Q: What chemical problem does this site on the DUF2384 domain-containing protein pose?

A: Its helices and an adjoining loop mix nonpolar side chains with charged ones, so a binder must cover greasy surface without stranding charges away from water. All structures and binding changes here come from prediction, not from experiment.

Q: The target sequence is: MPTSSPAFPPREQLDAPDAGRVALKFFFNLMERWGCSAEQQRTLLGGVGNTTFYKYKHLPNIRLPNDTLERISYLMGIHKALSIIFSNSRERAYTWVSSPNTAAPFNGRTALDYMLAGRVVDIADVRRYLDGVRG

The starting minibinder is: SEEELKKEAERLAAEILDLALDVLQWIAKNNGVKITPEQMKAVEEELSKYLSEMIEEAEKKGQLQELINFFKKYRDRVAIMLTAKGVAFLKKLQ

Predicted complex (target, then binder):
């Protein structure tokens, strides 16, 4: 809840339907590049069912749950970090997520497998790892 | 100091703007939408103006620290909002 007359929008404006539409367009484009299955995509969105998943693909002007929007937001940060790290190779930027990584916290898993544990914090952990690698 | 707070707000805004413009271009590319360099510059200027006005208003109201905290907490969410504003503005240019 904003205090008196803040200079910036309230948090609820960040969740407006046009923000959801953009987030979903970004998400589905990223999923195509990463090669994720529909089941994997639903897990990353927060375990959404098939009906909700198809609504997201066809009805982009919807207000997303805060959890879903936060998940997509972390994925945007991951995408940006990878584009910086692999600035000379789109292929490496898109395939990194499916490459086994010995570093903590992955310990031999891929970042995608790590995120498929299904919690928001799993996605946030990957974004934090990549922000640290970036410097 | 107030000057240091303004510089920090501007740095965060630049990061958010960069992310929003990257997402806008990426979405356009994946949907077959061509954006001329002039259109892209116009979108950048419009979104930059929006963020600058927000920072100036926060400065006038003594709310720069609150704005900094808001940008840090909601960095990527603000970027999504800006992307949506950019898409709407781009449609007017095309």
């Amino acid at each position: 809840m904003p205090t008196s007359s803040p200079a910036f929008p309230p948090r609820e404006q960040l969740d407006a339907p046009d923000a959801g539409r953009v987030a979903l367009k970004f998400f589905f484009n990223l999923m195509e590049r990463w090669g994720c299955s529909a089941e994997q995509q639903r897990t990353l969105l927060g375990g959404v069912g098939n009906t909700t998943f198809y609504k997201y693909k066809h009805l982009p002007n919807i207000r997303l749950p805060n959890d879903t929007l936060e998940r997509i937001s972390y994925l945007m940060g991951i995408h940006k970090a990878l584009s910086i790290i692999f600035s000379n190779s789109r292929e490496r930027a898109y395939t990194w997520v499916s490459s086994p990584n010995t570093a903590a916290p992955f310990n031999g898993r891929t970042a995608l497998d790590y995120m498929l544990a299904g919690r928001v914090v799993d996605i946030a952990d990957v974004r934090r790892y990549l922000d640290g690698v970036r410097g | 100091s107030e000057e240091e707070l303004k510089k920090e707000a501007e740095r965060l805004a630049a990061e958010i703007l960069d992310l929003a413009l990257d997402v806008l271009q990426w979405i356009a590319k994946n949907n077959g939408v061509k954006i001329t360099p002039e259109q892209m510059k116009a979108v950048e200027e419009e979104l930059s103006k929006y963020l600058s006005e927000m920072i100036e208003e926060a400065e006038k109201k003594g709310q720069l620290q609150e704005l900094i905290n808001f940008f840090k907490k909601y960095r990527d969410r603000v970027a999504i909002m800006l992307t949506a504003k950019g898409v709407a503005f781009l449609k007017k240019l095309q």

How does the binder substitution Arg77Asn fare?

A: Arg77, on helix 3, lies against target Leu14, Leu69 and Ser73, forms a salt bridge with Asp15 and hydrogen-bonds to Asn66, though it sits near Arg11. The mutant ranks worse. Asn77 keeps only the Leu14 contact, probably being too short to reach the polar partners.

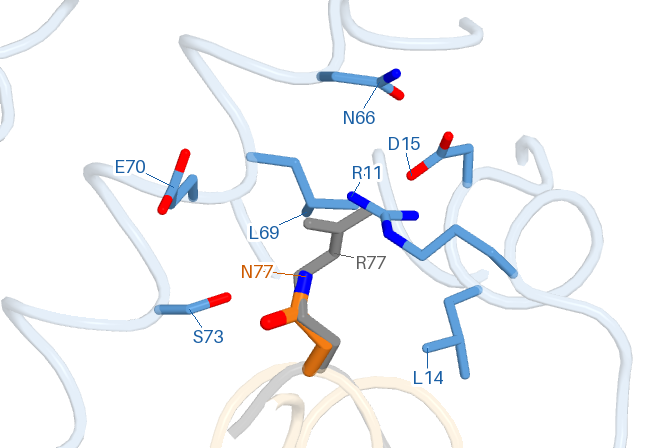
Arg77Asn, with the old side chain gray, the new one orange, and target residues including Leu14, Asp15 and Asn66 blue. The close-ups each come from a single predicted structure, whose polar contacts are dashed; the text counts only contacts that most of the models share.

Q: What about Trp26Val on helix 1?

A: Trp26 touches target Phe26, Asn29, Leu30, Arg33, His79 and Tyr94, hydrogen-bonding to the last. Predicted binding hardly changes. Valine retains Phe26 and Asn29, suggesting that the ring's wider reach is dispensable here.

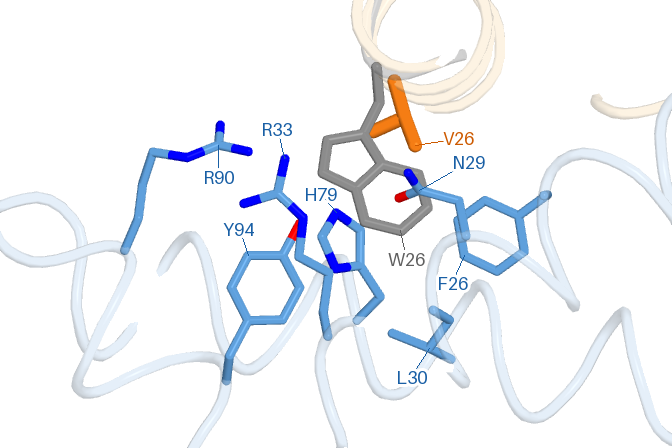
Trp26Val beside target Phe26, Asn29 and Tyr94.

Q: And Gln63Thr on helix 3?

A: Gln63 rests on target Pro6 and hydrogen-bonds to the Ala7 backbone. The mutant ranks about level. Threonine only grazes Ala7, and binder Lys61 loses its hydrogen bonds to target Ser5, so these polar links seem to count for little.

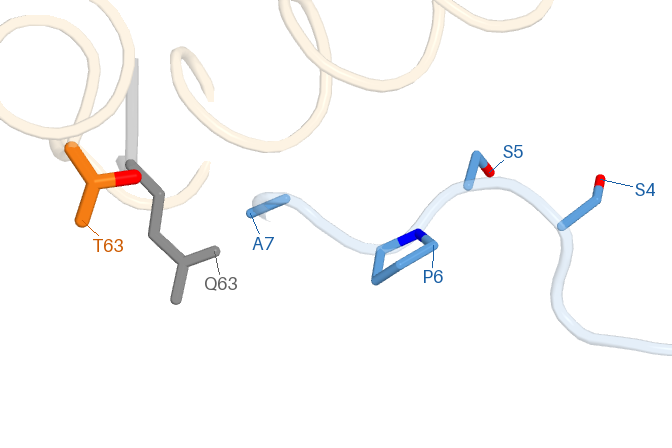
Gln63Thr near target Ser5, Pro6 and Ala7.

Q: What does Asp76Pro/Ala84Met do?

A: On helix 3, Asp76 touches target Ser73 and pairs with Arg127, while Ala84 sits against Asp18 and Val22. This mutant is far inferior by the score and has no reliably predicted placement. Proline may disturb the helix while removing a charge, and methionine may crowd the target, but their effects cannot be separated.

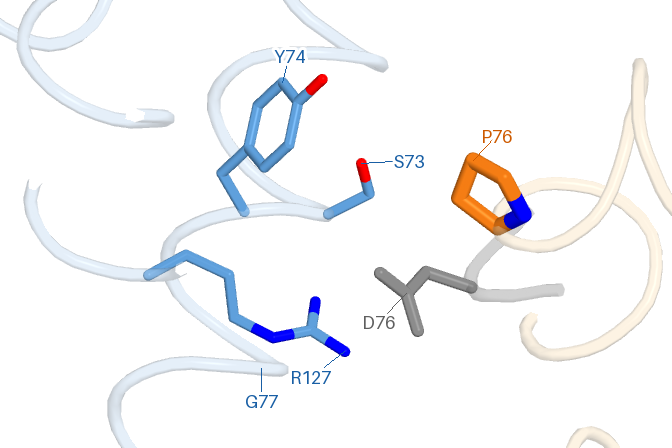
Asp76Pro with target Ser73 and Arg127.

Q: How about Trp26Glu?

A: Tryptophan spans the patch around target Phe26 and Tyr94. The ranking is essentially unchanged. Glutamate trades that patch for a salt bridge with target Arg90, which may compensate.

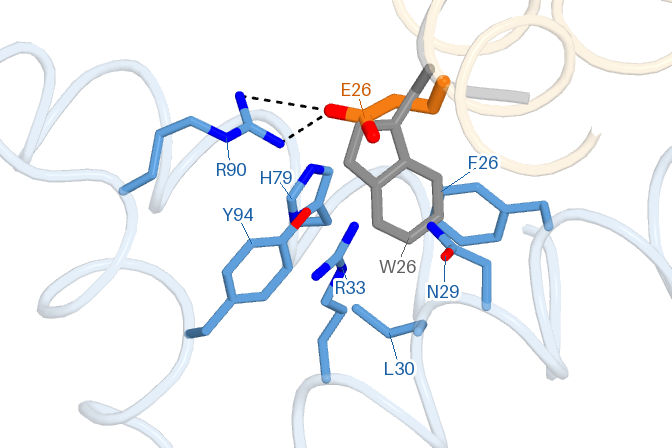
Trp26Glu among target Phe26, Arg90 and Tyr94.

Q: And Asn31Leu/Lys91Gln?

A: Asn31, on helix 1, skims target Asn29, and Lys91, on helix 3, lies near the similarly charged target Arg21. The pair is neutral by the score. Leu31 brushes target Lys25 and Gln91 has no lasting partner, so easing that repulsion brings no evident benefit.

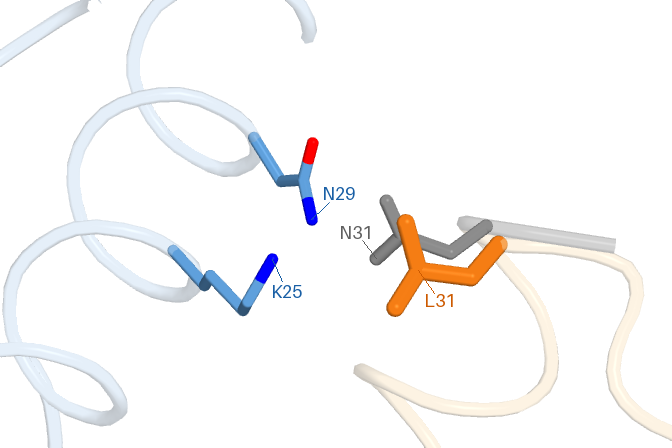
Asn31Leu near target Lys25 and Asn29.

Q: What happens with Leu19Thr?

A: Leu19, on helix 1, leans on target Lys80. The mutant is predicted to bind far more tightly and becomes the working design. Threonine still touches Lys80, and the contacts do not explain so large a gain. A smaller, polar side chain may better suit a lysine that also pairs with binder Asp18 and Asp22.

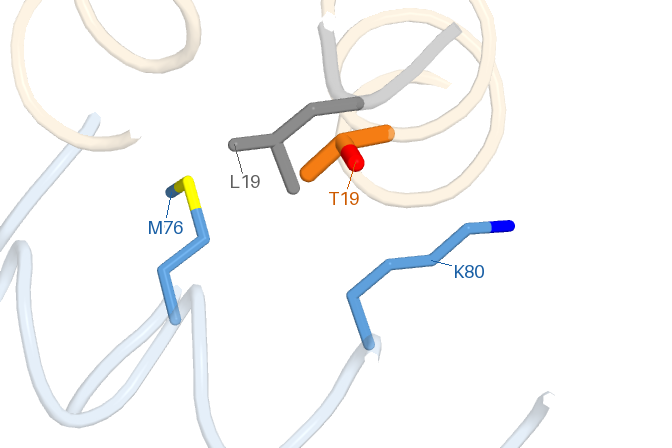
Leu19Thr beside target Met76 and Lys80.

Q: How does Asn31Ile/Lys61Gly compare with that?

A: Asn31 and helix 2's Lys61 make only glancing contact, with target Lys25 and Pro6 respectively. The ranking holds steady. Neither replacement keeps a consistent contact, and there was apparently little to lose.

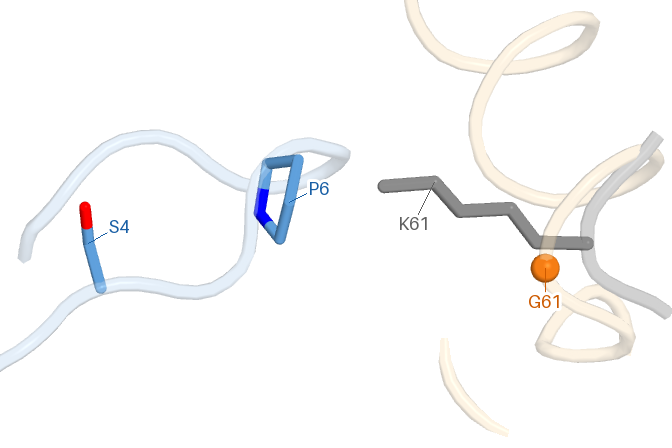
Lys61Gly near target Ser4 and Pro6.

Q: What about Ala58Phe on helix 2?

A: Ala58 scarcely reaches target Ala7. The substitution is predicted to strengthen binding and joins Thr19 in the working design. The ring lies against target Pro6 and Phe8, plausibly covering nonpolar loop surface beyond alanine's reach. Elsewhere, binder Asn31 gains a hydrogen bond to target Asn29.

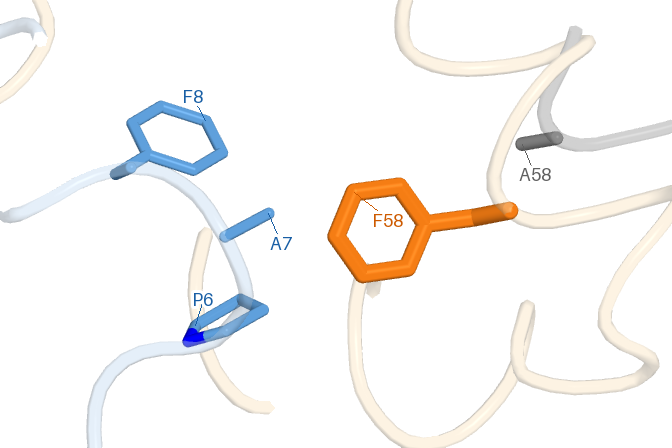
Ala58Phe with target Pro6, Ala7 and Phe8.

Q: And Asn31Thr?

A: Asn31 now touches target Lys25 besides bonding to Asn29. The mutant is predicted to bind more weakly. Threonine keeps the Lys25 contact but loses the hydrogen bond. The earlier leucine and isoleucine mutants had no such bond to lose, which may explain their neutrality.

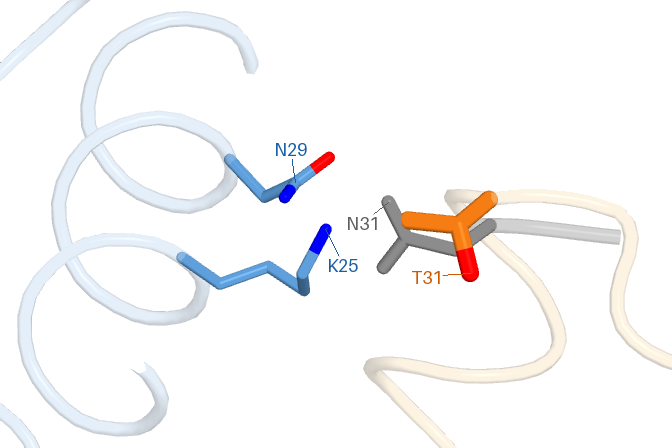
Asn31Thr beside target Lys25 and Asn29.

Q: What does Phe70His do on helix 3?

A: Phe70 contacts target Phe8. The two designs rank alike. Histidine preserves the contact, so a more polar ring seems to serve equally well.

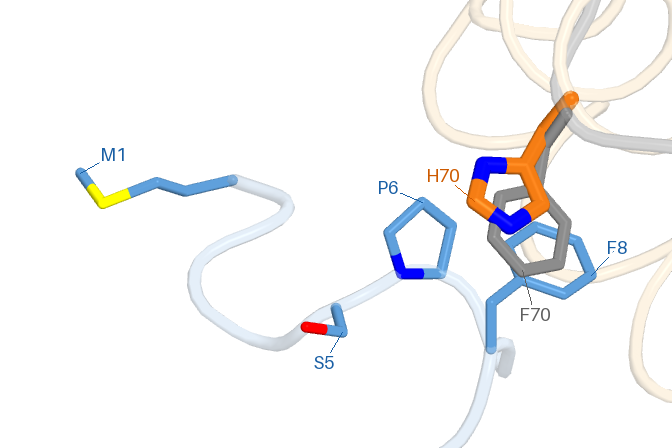
Phe70His near target Pro6 and Phe8.

Q: And nearby Leu67Met?

A: Leu67 only grazes target Phe8 in the working design. Predicted binding stays about the same. Methionine finds no steady partner, consistent with a peripheral position.

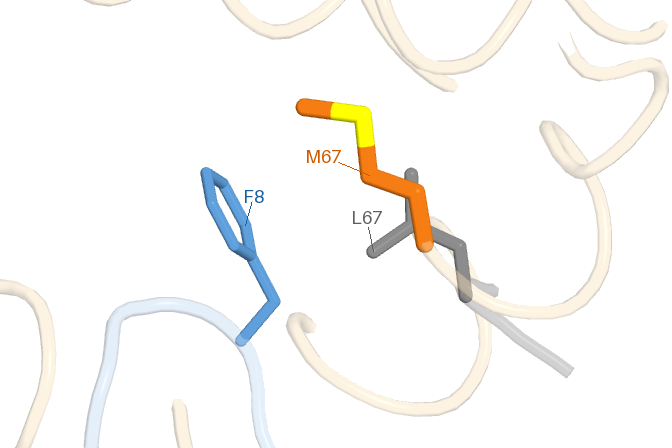
Leu67Met with target Phe8.

Q: How does Asp22Glu/Trp26Phe fare?

A: On helix 1, Asp22 pairs with target Lys80, while Trp26 covers the target's Phe26 patch and hydrogen-bonds to Tyr94. The result is roughly a tie by the score. Glu22 touches target Lys80, hydrogen-bonds to His79 and pairs with Arg90. The phenylalanine covers much the same patch without the Tyr94 bond, so this region appears to accept several arrangements.

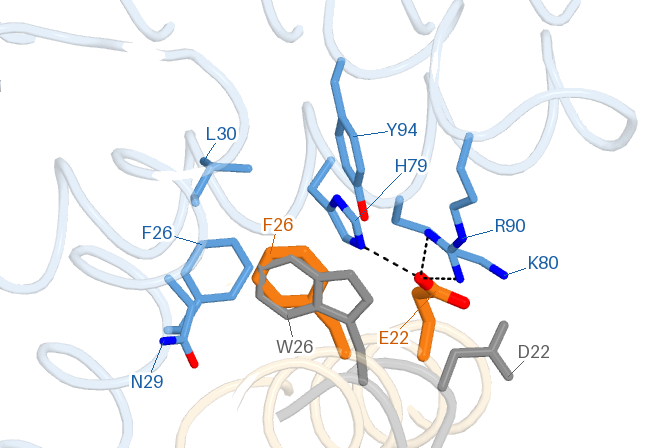
Asp22Glu/Trp26Phe among target Phe26, His79, Lys80 and Arg90.

Q: What about Ala84Gln?

A: Ala84 sits against target Asp18, Ala19 and Val22. This substitution is predicted to weaken binding greatly. Glutamine touches the same residues, but distant hydrogen bonds from binder Trp26 and Asn31 disappear. Extra bulk in a tight spot may shift the whole binder, which would also fit the mutant containing Met84.

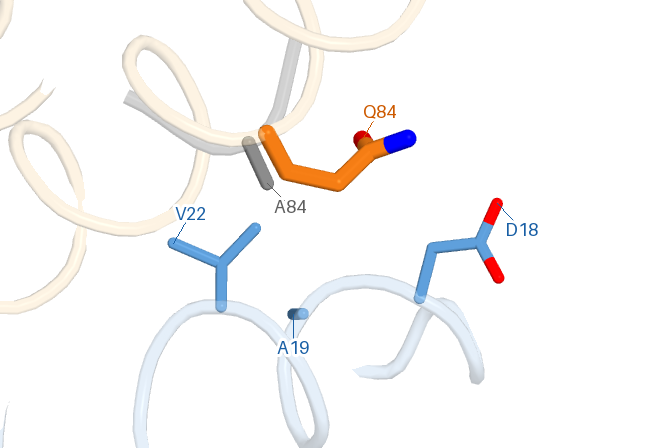
Ala84Gln facing target Asp18, Ala19 and Val22.

Q: And Tyr74Leu on helix 3?

A: Tyr74 has no persistent target contact in the working design. The mutant ranks about the same. Leucine just reaches target Arg11, apparently too lightly to matter.

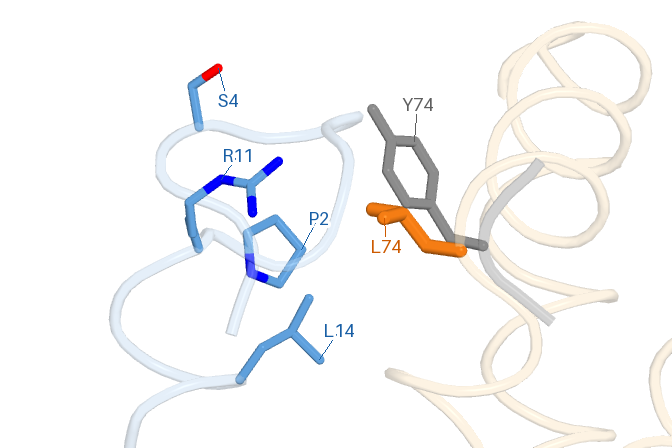
Tyr74Leu near target Arg11 and Leu14.

Q: What happens with Asp76Thr?

A: Asp76 rests against target Ser73 and Arg127, forming a salt bridge with the arginine. The mutant ranks far worse. Threonine touches target Ser73 and Met76 and hydrogen-bonds to the Ser73 backbone, while binder Thr19 and Asn31 lose contacts. The missing charge pair is the likely cause, and the earlier proline lacks that charge too.

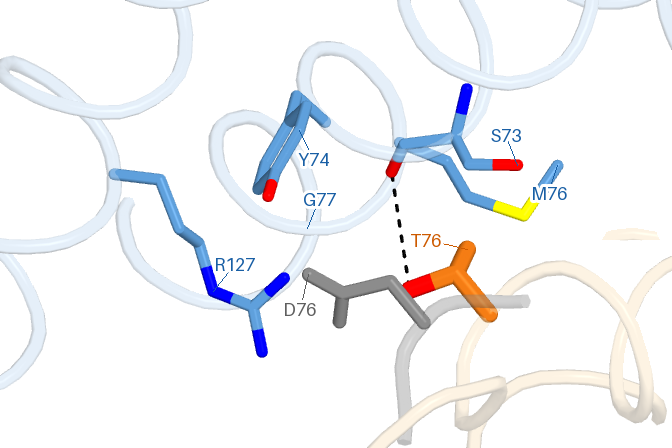
Asp76Thr with target Ser73, Met76 and Arg127.

Q: How about Ile27Leu/Ile80Val?

A: Ile27, on helix 1, meets target Lys25 and Phe26. Ile80, on helix 3, meets target Ala23, Leu69, Ile72, Ser73 and Met76. The mutant is superior by the score, and both substitutions enter the working design. Leu27 keeps the same partners, whereas Val80 retains just Ser73 and Met76. The contacts do not explain the gain. The helices may seat more comfortably, but neither substitution can be credited alone.

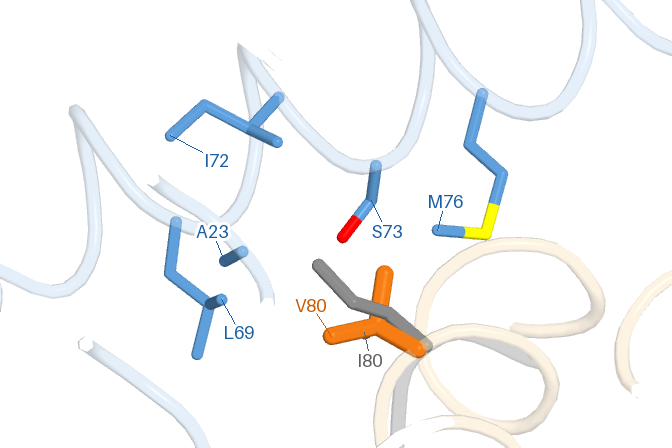
Ile80Val among target Ala23, Leu69, Ser73 and Met76.

Q: Which design ranks best overall?

A: The one carrying Leu19Thr/Ile27Leu/Ala58Phe/Ile80Val, which ranks far better than the start and has a confidently predicted interface. Its sequence is: SEEELKKEAERLAAEILDTALDVLQWLAKNNGVKITPEQMKAVEEELSKYLSEMIEEFEKKGQLQELINFFKKYRDRVAVMLTAKGVAFLKKLQ

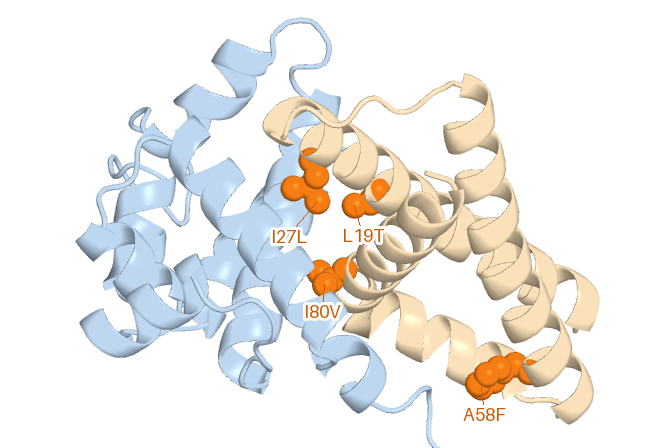
The final complex, with the target pale blue, the binder pale orange and side chains that differ from the start as orange spheres.

Q: What does this target want from a binder?

A: On helix 3, the predictions favor an acidic Asp76 opposite target Arg127, a long Arg77 reaching target Leu14 and Asn66, and a small Ala84 against target Val22. On helix 1, they favor threonine over leucine at position 19, beside target Lys80, and Asn31 where it can hydrogen-bond to target Asn29. They also favor an aromatic ring at binder position 58 against target Phe8, and the nonpolar Leu27 and Val80 taken together.

Binder position 26 tolerates varied chemistry despite tryptophan's broad contacts, and the substitutions at 61, 63, 67, 70, 74 and 91 make little predicted difference. The changes to avoid, by these predictions, are removing the charge at 76, shortening Arg77 to asparagine, adding bulk at 84 and giving up an established hydrogen bond at 31.